Side-chain preferences of a minibinder against a YecA family protein

A tryptophan, offering both its broad ring and its backbone to a partner, marked one end of a largely helical site on the YecA family protein from Motilimonas. Variants of a 76-residue minibinder were compared at this site. All structures and binding effects described here were predicted by computation, not measured.

Target sequence: MAYSTANLITAINHPSLTGKVMGPTQAQGFTFAILSAPALIATEDWWPMLFVEQKISSEIDAGARDEFLQQIMTYFKAAVDSVQSEQGFQFPDVCECKDDNANVELMAFCAGFLQGYHWLSDLWQDRLAKLDSDSKNLVSQTLLGAMVLSGHPQLPNMLKDTDKSQIPTVGKVYQDLPQSLQYFATFGRKIAAAEAINELKADASAK

Starting binder: MEKSEEELSLEELIARFVKERPEMKKFLDKILDDAKDAFKQLKEILDEYYDKNFGEENGGYVTLKEKKEKKKKEKK

Each design was made from the template, the best binder up to that point, and judged against it. Throughout, substituted residues belong to the binder and their contact partners to the target.

The first design changed Leu42 to Tyr and Leu64 to Met. Leu42 had rested on Ser140, while Leu64 lay against Asp45, Trp119 and Leu120 and shared a backbone hydrogen bond with Trp119. The design scored far below the template. No reliable pose emerged, so crowding by the bulky tyrosine was only a possible explanation.

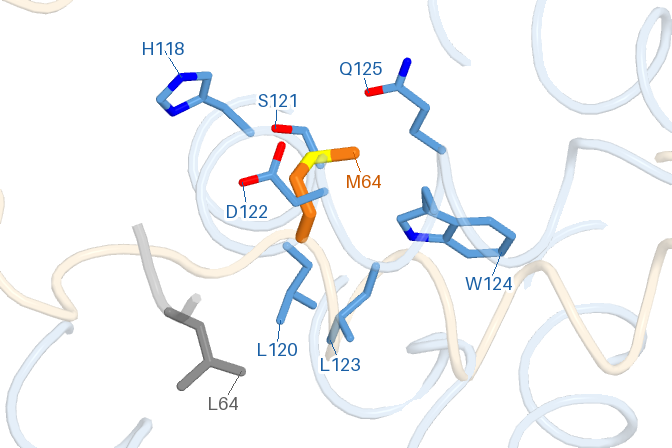
Leu64 to Met near target Leu120, Ser121 and Leu123, with the old side chain gray, the new one orange and target residues blue. Each close-up shows one of several predicted models, with close polar atoms joined by dashes; the text counts only contacts that most of the models share.

Next, Lys25 to His was paired with Phe27 to Ile. Lys25 had grazed Asn137 and Gln141, whereas Phe27 sat among Leu144, Leu159, Ile167 and Pro168. This pair scored below the template and could not be placed with confidence. A smaller aliphatic side chain may have filled that hydrophobic patch less well than the ring.

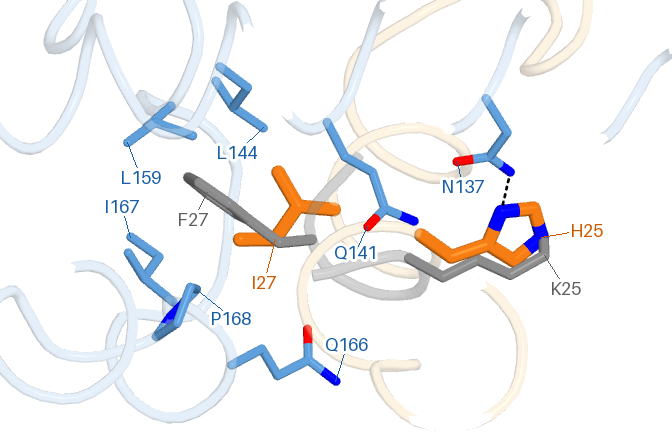
Phe27 to Ile and Lys25 to His, with target Asn137, Gln141, Leu144 and Ile167.

Glu5 to Leu and Val62 to Phe altered opposite ends of the binder. Glu5, in the opening loop, had scarcely reached Tyr183, and Val62, in the fourth helix, made a backbone hydrogen bond to Trp119. The design scored far above the template and replaced it. Leu5 now lay against Gln182 and Tyr183, while Phe62 kept a backbone bond to Trp119 and nestled among Ile41, Asp45, Trp119, Leu120 and Leu123. Both substitutions probably buried more nonpolar surface, though their shares could not be separated.

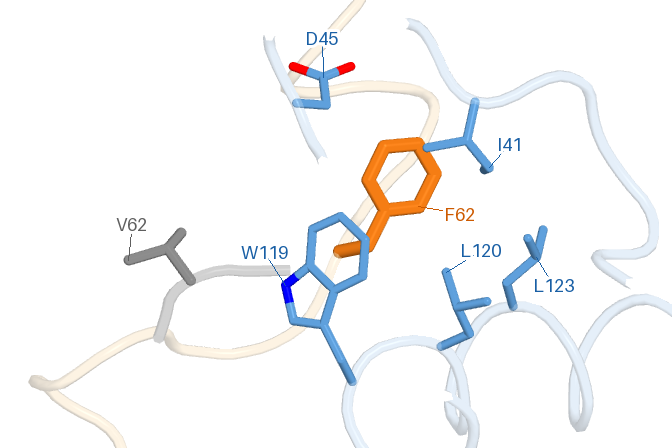
Val62 to Phe among target Ile41, Asp45, Trp119, Leu120 and Leu123.

The fourth design took Leu8 to Phe and Phe17 to Arg. Leu8 had a backbone hydrogen bond to Lys190, and Phe17, in the first helix, contacted Leu138, Gln141 and Tyr183. It scored far below the template, with no dependable pose. Placing a charge between the target's leucine and tyrosine would plausibly be costly.

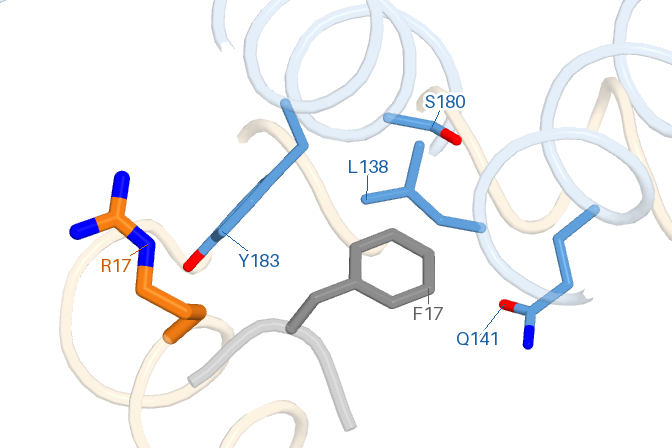
Phe17 to Arg beside target Leu138, Gln141, Ser180 and Tyr183.

The same position changed again when Phe17 to Leu accompanied Tyr50 to Met; Tyr50 had leaned on Leu114 and His118. The result scored far below the template, and its placement was uncertain. Both replacements were nonpolar, suggesting that hydrophobicity alone could not stand in for at least one of the rings.

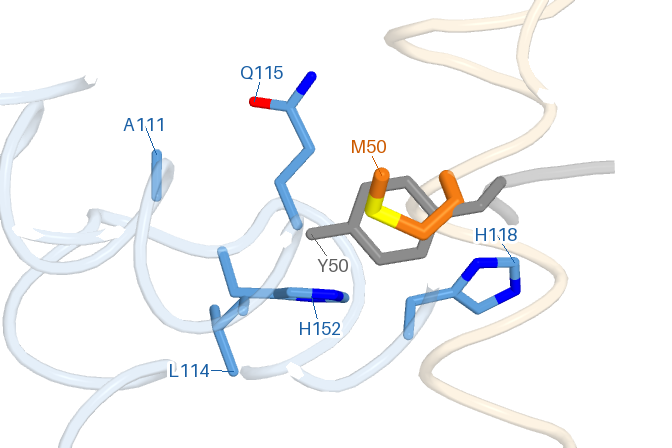
Tyr50 to Met near target Leu114, His118 and His152.

Within the third helix, Leu42 to Met was combined with Tyr49 to Trp. Leu42 had touched Ser140 and Met158, and Tyr49 covered His152, Pro153 and Gln154. This design scored below the template. Met42 reached Leu143, Leu144, Met147 and Met158, and Trp49 kept the tyrosine's partners, but binder Met24 lost Leu144 and binder Tyr61 lost its packing against His118. The longer side chains may have disturbed the fit elsewhere.

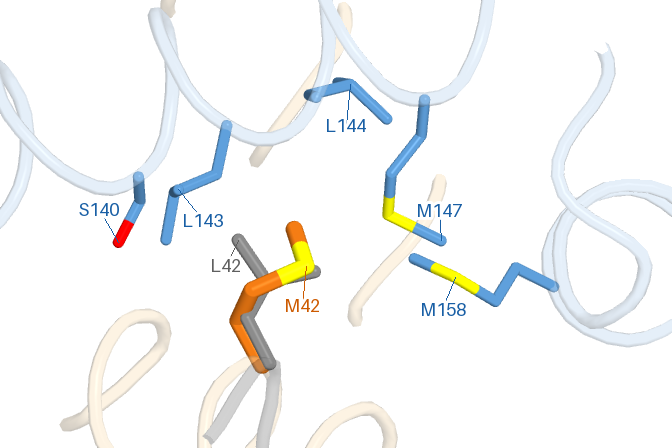
Leu42 to Met with target Ser140, Leu143, Leu144, Met147 and Met158.

Leu5 to Asp and Leu42 to Lys put charges where one leucine had met Gln182 and Tyr183 and the other Ser140 and Met158. The pair scored far below the template. No trustworthy pose was obtained, but either charge could have been expensive to strip of water at a packed position.

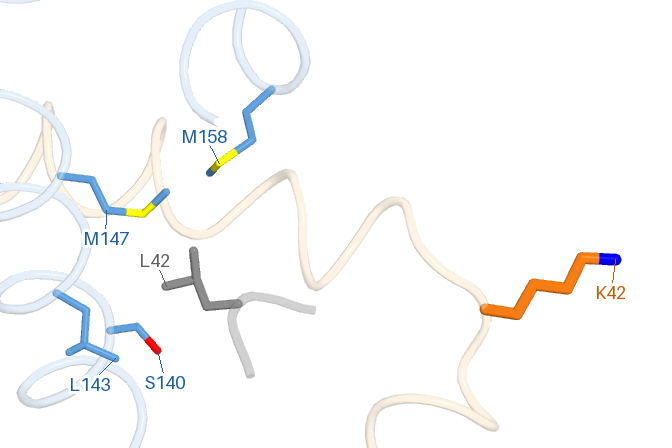
Leu42 to Lys near target Ser140, Leu143, Met147 and Met158.

The eighth design changed Phe62 to Leu and Lys68 to Arg. Phe62 had occupied the patch around Trp119, and Lys68 formed a salt bridge with Glu199. It scored about level with the template, which was retained. Leu62 kept only a backbone bond to Trp119, while Arg68 paired with Asp45 and binder Asp37 with Lys136. These and other new contacts may have offset the lost ring.

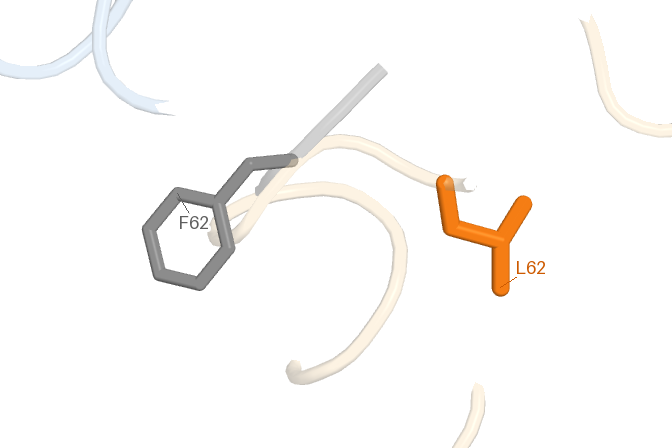
Phe62 to Leu in the binder.

Tyr61 to Asp and Lys67 to Leu followed. Tyr61 had packed against and hydrogen-bonded to His118, and Lys67 had a salt bridge with Asp45. The design scored neither clearly above nor below the template and was set aside. Asp61 merely brushed Trp119, as Leu67 did Leu40, implying that the former contacts contributed little in this template.

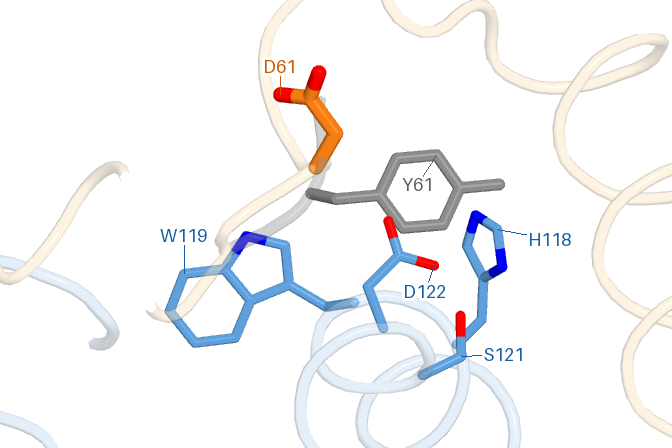
Tyr61 to Asp beside target His118, Trp119, Ser121 and Asp122.

Leu28 to Ser and Leu42 to Val shortened two side chains adjoining Ser140, the first also touching Leu144 and the second Met158. Together they scored below the template. Ser28 made only glancing contact with Ser140 and Gln141, Val42 had no consistent partner, and the binder shifted, losing the salt bridge from its Arg21 to Asp176. One or both leucines probably helped seat the central helices.

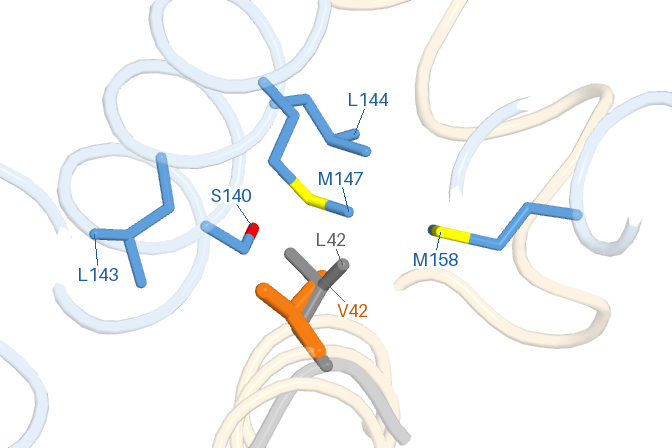
Leu42 to Val with target Ser140, Leu144 and Met158.

The next design carried Glu6 to Trp and Asp47 to Leu. Glu6 had touched Gln84 and made a backbone bond to Lys190, while Asp47 hydrogen-bonded to His118 and Ser121. It scored far below the template. Trp6 spread across Val83, Gln84, Thr186 and Arg189, but Leu47, though still against His118, lost the hydrogen bonds. Leaving those polar groups unpaired may have outweighed the added packing, unless the tryptophan was itself unfavorable.

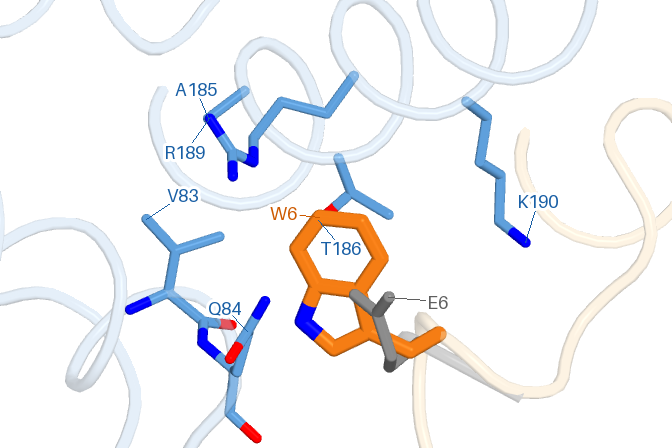
Glu6 to Trp near target Val83, Gln84, Thr186, Arg189 and Lys190.

Ile14 to Ala was then joined with Arg21 to Leu. Ile14 had contacted Asp134, Ser135, Leu138 and Phe187. Arg21, just beyond the first helix, had a salt bridge with Asp176, hydrogen bonds to that residue's backbone and Gln179, and packing against Ser180 and Tyr183. The design scored above the template, and both substitutions were carried forward. Ala14 retained Asp134 and Ser135, and Leu21 lay along Asp176, Gln179 and Ser180. Binder Phe17 gained Ser180, and binder Glu20 bonded to Gln179. The smaller residues perhaps let the helix settle more comfortably, and a salt bridge competing with water may have been worth little.

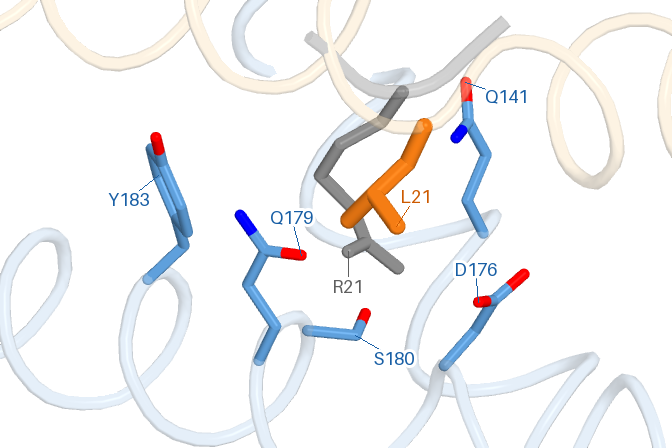
Arg21 to Leu beside target Asp176, Gln179, Ser180 and Tyr183.

On this template came Tyr50 to Phe and Phe62 to Val. Tyr50 had packed against Leu114 and His118 and hydrogen-bonded to His152, while Phe62 by now rested on Asp122, Leu123 and Asp126. The combination scored below the template. Phe50 added Gln115 but lost the bond to His152, and Val62 made only a backbone bond to Trp119. Either the missing hydroxyl or the missing ring could have been responsible.

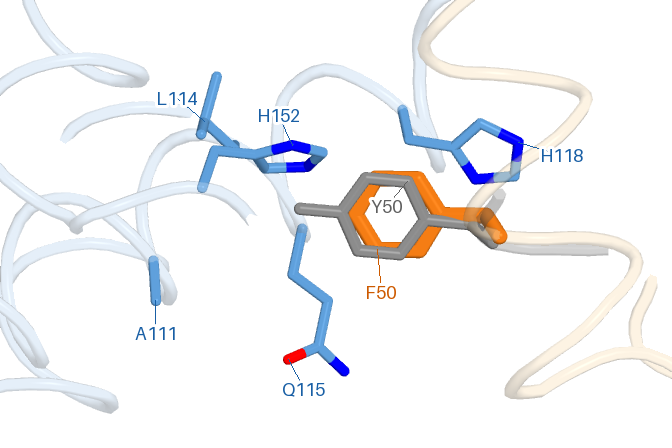
Tyr50 to Phe with target Leu114, Gln115, His118 and His152.

Lys43 to Asn was also tried with Phe62 to Val, which removed the same ring. Lys43 had run alongside Ser121, Asp122 and Gln125, forming a salt bridge with Asp122. This design scored below the template. Asn43 hydrogen-bonded to Tyr117 and kept Gln125, while Val62 made backbone bonds to Gln54 and Trp119. The new bonds apparently did not repay the loss of the charge pair and aromatic packing.

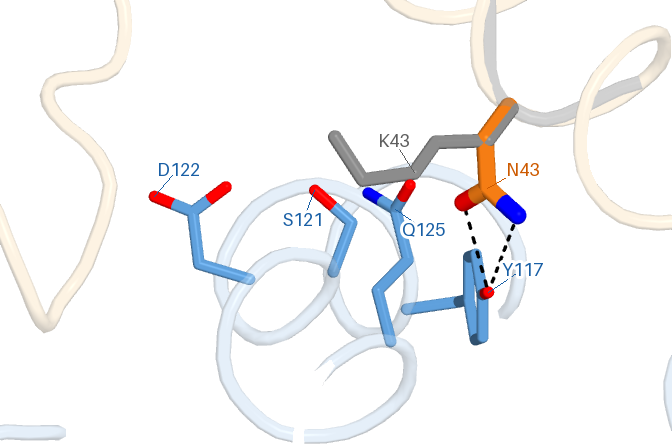
Lys43 to Asn among target Tyr117, Ser121, Asp122 and Gln125.

Another design coupled Lys36 to Asp with Tyr50 to Phe. Lys36, in a loop, had no persistent partner, whereas Tyr50 engaged Leu114, His118 and His152. It scored below the template. Asp36 gained a salt bridge with Lys136, and Phe50 again packed without bonding to His152. That pointed toward the hydroxyl, although a cost from the aspartate could not be excluded.

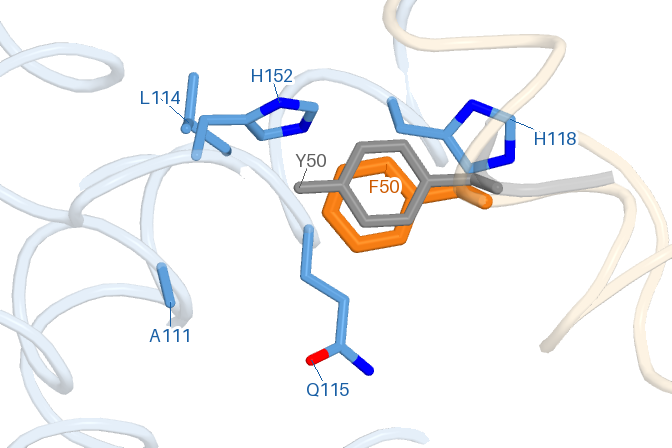
Tyr50 to Phe near target Ala111, Leu114, Gln115, His118 and His152.

Lys25 to Leu and Tyr49 to Phe came next. Lys25 had lain against Asn137 and Gln141, and Tyr49 against the loop of His152, Pro153 and Gln154. The pair scored far below the template, leaving no credible pose to examine. Both substitutions removed polar groups beside polar target residues, which may have mattered.

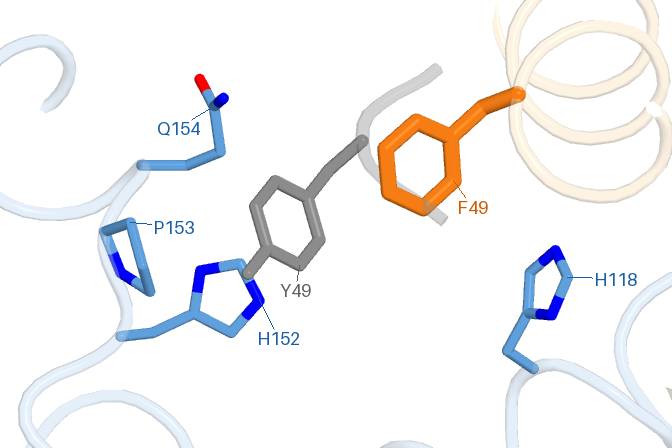
Tyr49 to Phe beside target His118, His152, Pro153 and Gln154.

Glu11 to Lys was combined with Phe27 to Leu. Glu11 had only skirted Asp132, while Phe27 was surrounded by Leu144, Val148, Leu159, Ile167 and Pro168. This design scored far below the template, and its position on the target was unresolved. As with isoleucine, the patch may have been underfilled, though the charge reversal could also have contributed.

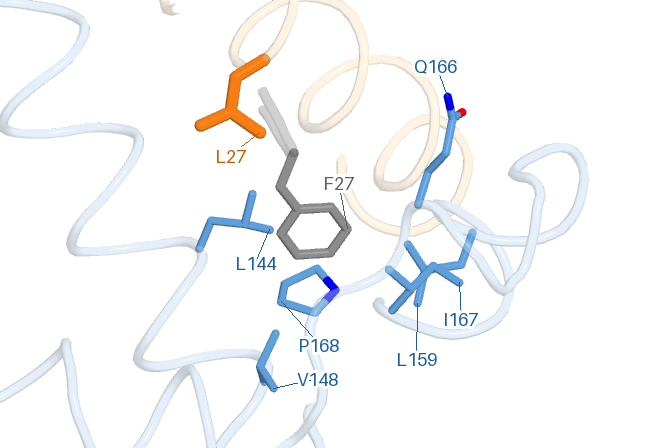
Phe27 to Leu among target Leu144, Val148, Leu159, Ile167 and Pro168.

Tyr50 to Phe with Phe62 to Ile removed the hydroxyl bonded to His152 and the ring resting on Asp122, Leu123 and Asp126. The design scored below the template. Phe50 contacted Leu114, Gln115 and His118, and Ile62 made only backbone bonds, to Gln54 and Trp119. Isoleucine seemed no more able than valine to reproduce the ring's packing, but its effect was entangled with that of the lost hydroxyl.

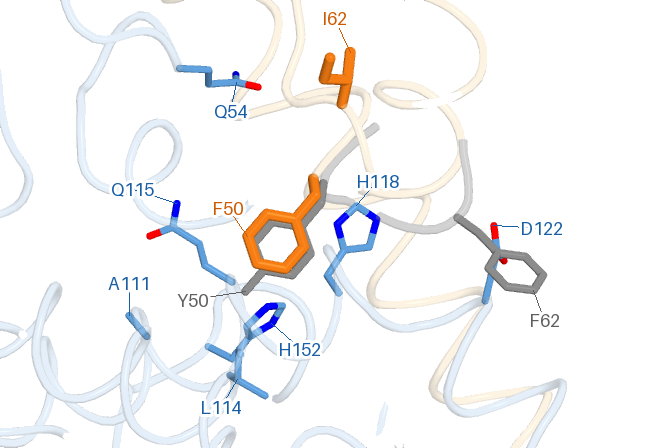
Tyr50 to Phe and Phe62 to Ile, with target Gln54, Leu114, His118, Asp122 and His152.

The best design overall was therefore the twelfth, which scored far above the start and carried Glu5 to Leu, Ile14 to Ala, Arg21 to Leu and Val62 to Phe. Its interface was predicted with confidence, with binder Tyr61 now in the patch around target Trp119 and binder Phe62 alongside.

Final binder: MEKSLEELSLEELAARFVKELPEMKKFLDKILDDAKDAFKQLKEILDEYYDKNFGEENGGYFTLKEKKEKKKKEKK

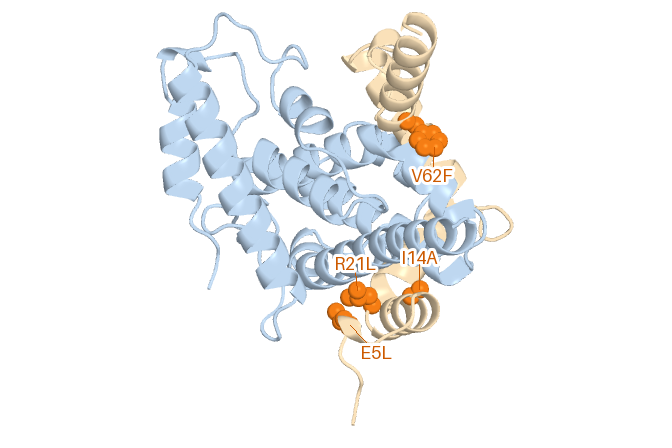
The final complex, with the target pale blue, the binder pale orange and side chains that differ from the start as orange spheres.

The predictions favored a binder with aromatic anchors along the whole site: Phe17 against Leu138 and Tyr183, Phe27 among Leu144, Leu159 and Ile167, Tyr49 over Pro153, and Phe62 near Leu123, although leucine at 62 was tolerated alongside Arg68. They also favored leucine at binder positions 5, 28 and 42, and alanine at 14 together with leucine at 21. Where the target presented polar groups, the preferred binder answered them, with Lys43 to Asp122, Asp47 to Ser121 and the Tyr50 hydroxyl to His152. Binder Phe39 and Leu46 also packed into the modelled interface but were never varied.

Because substitutions always came in pairs, each positional preference remained an inference. Taken together, the predictions argued against charges at binder positions 5, 17 and 42, against shrinking the rings at 17 and 27, against resizing Leu42, and against stripping polar groups from the third helix. Extra contacts alone did not ensure stronger predicted binding.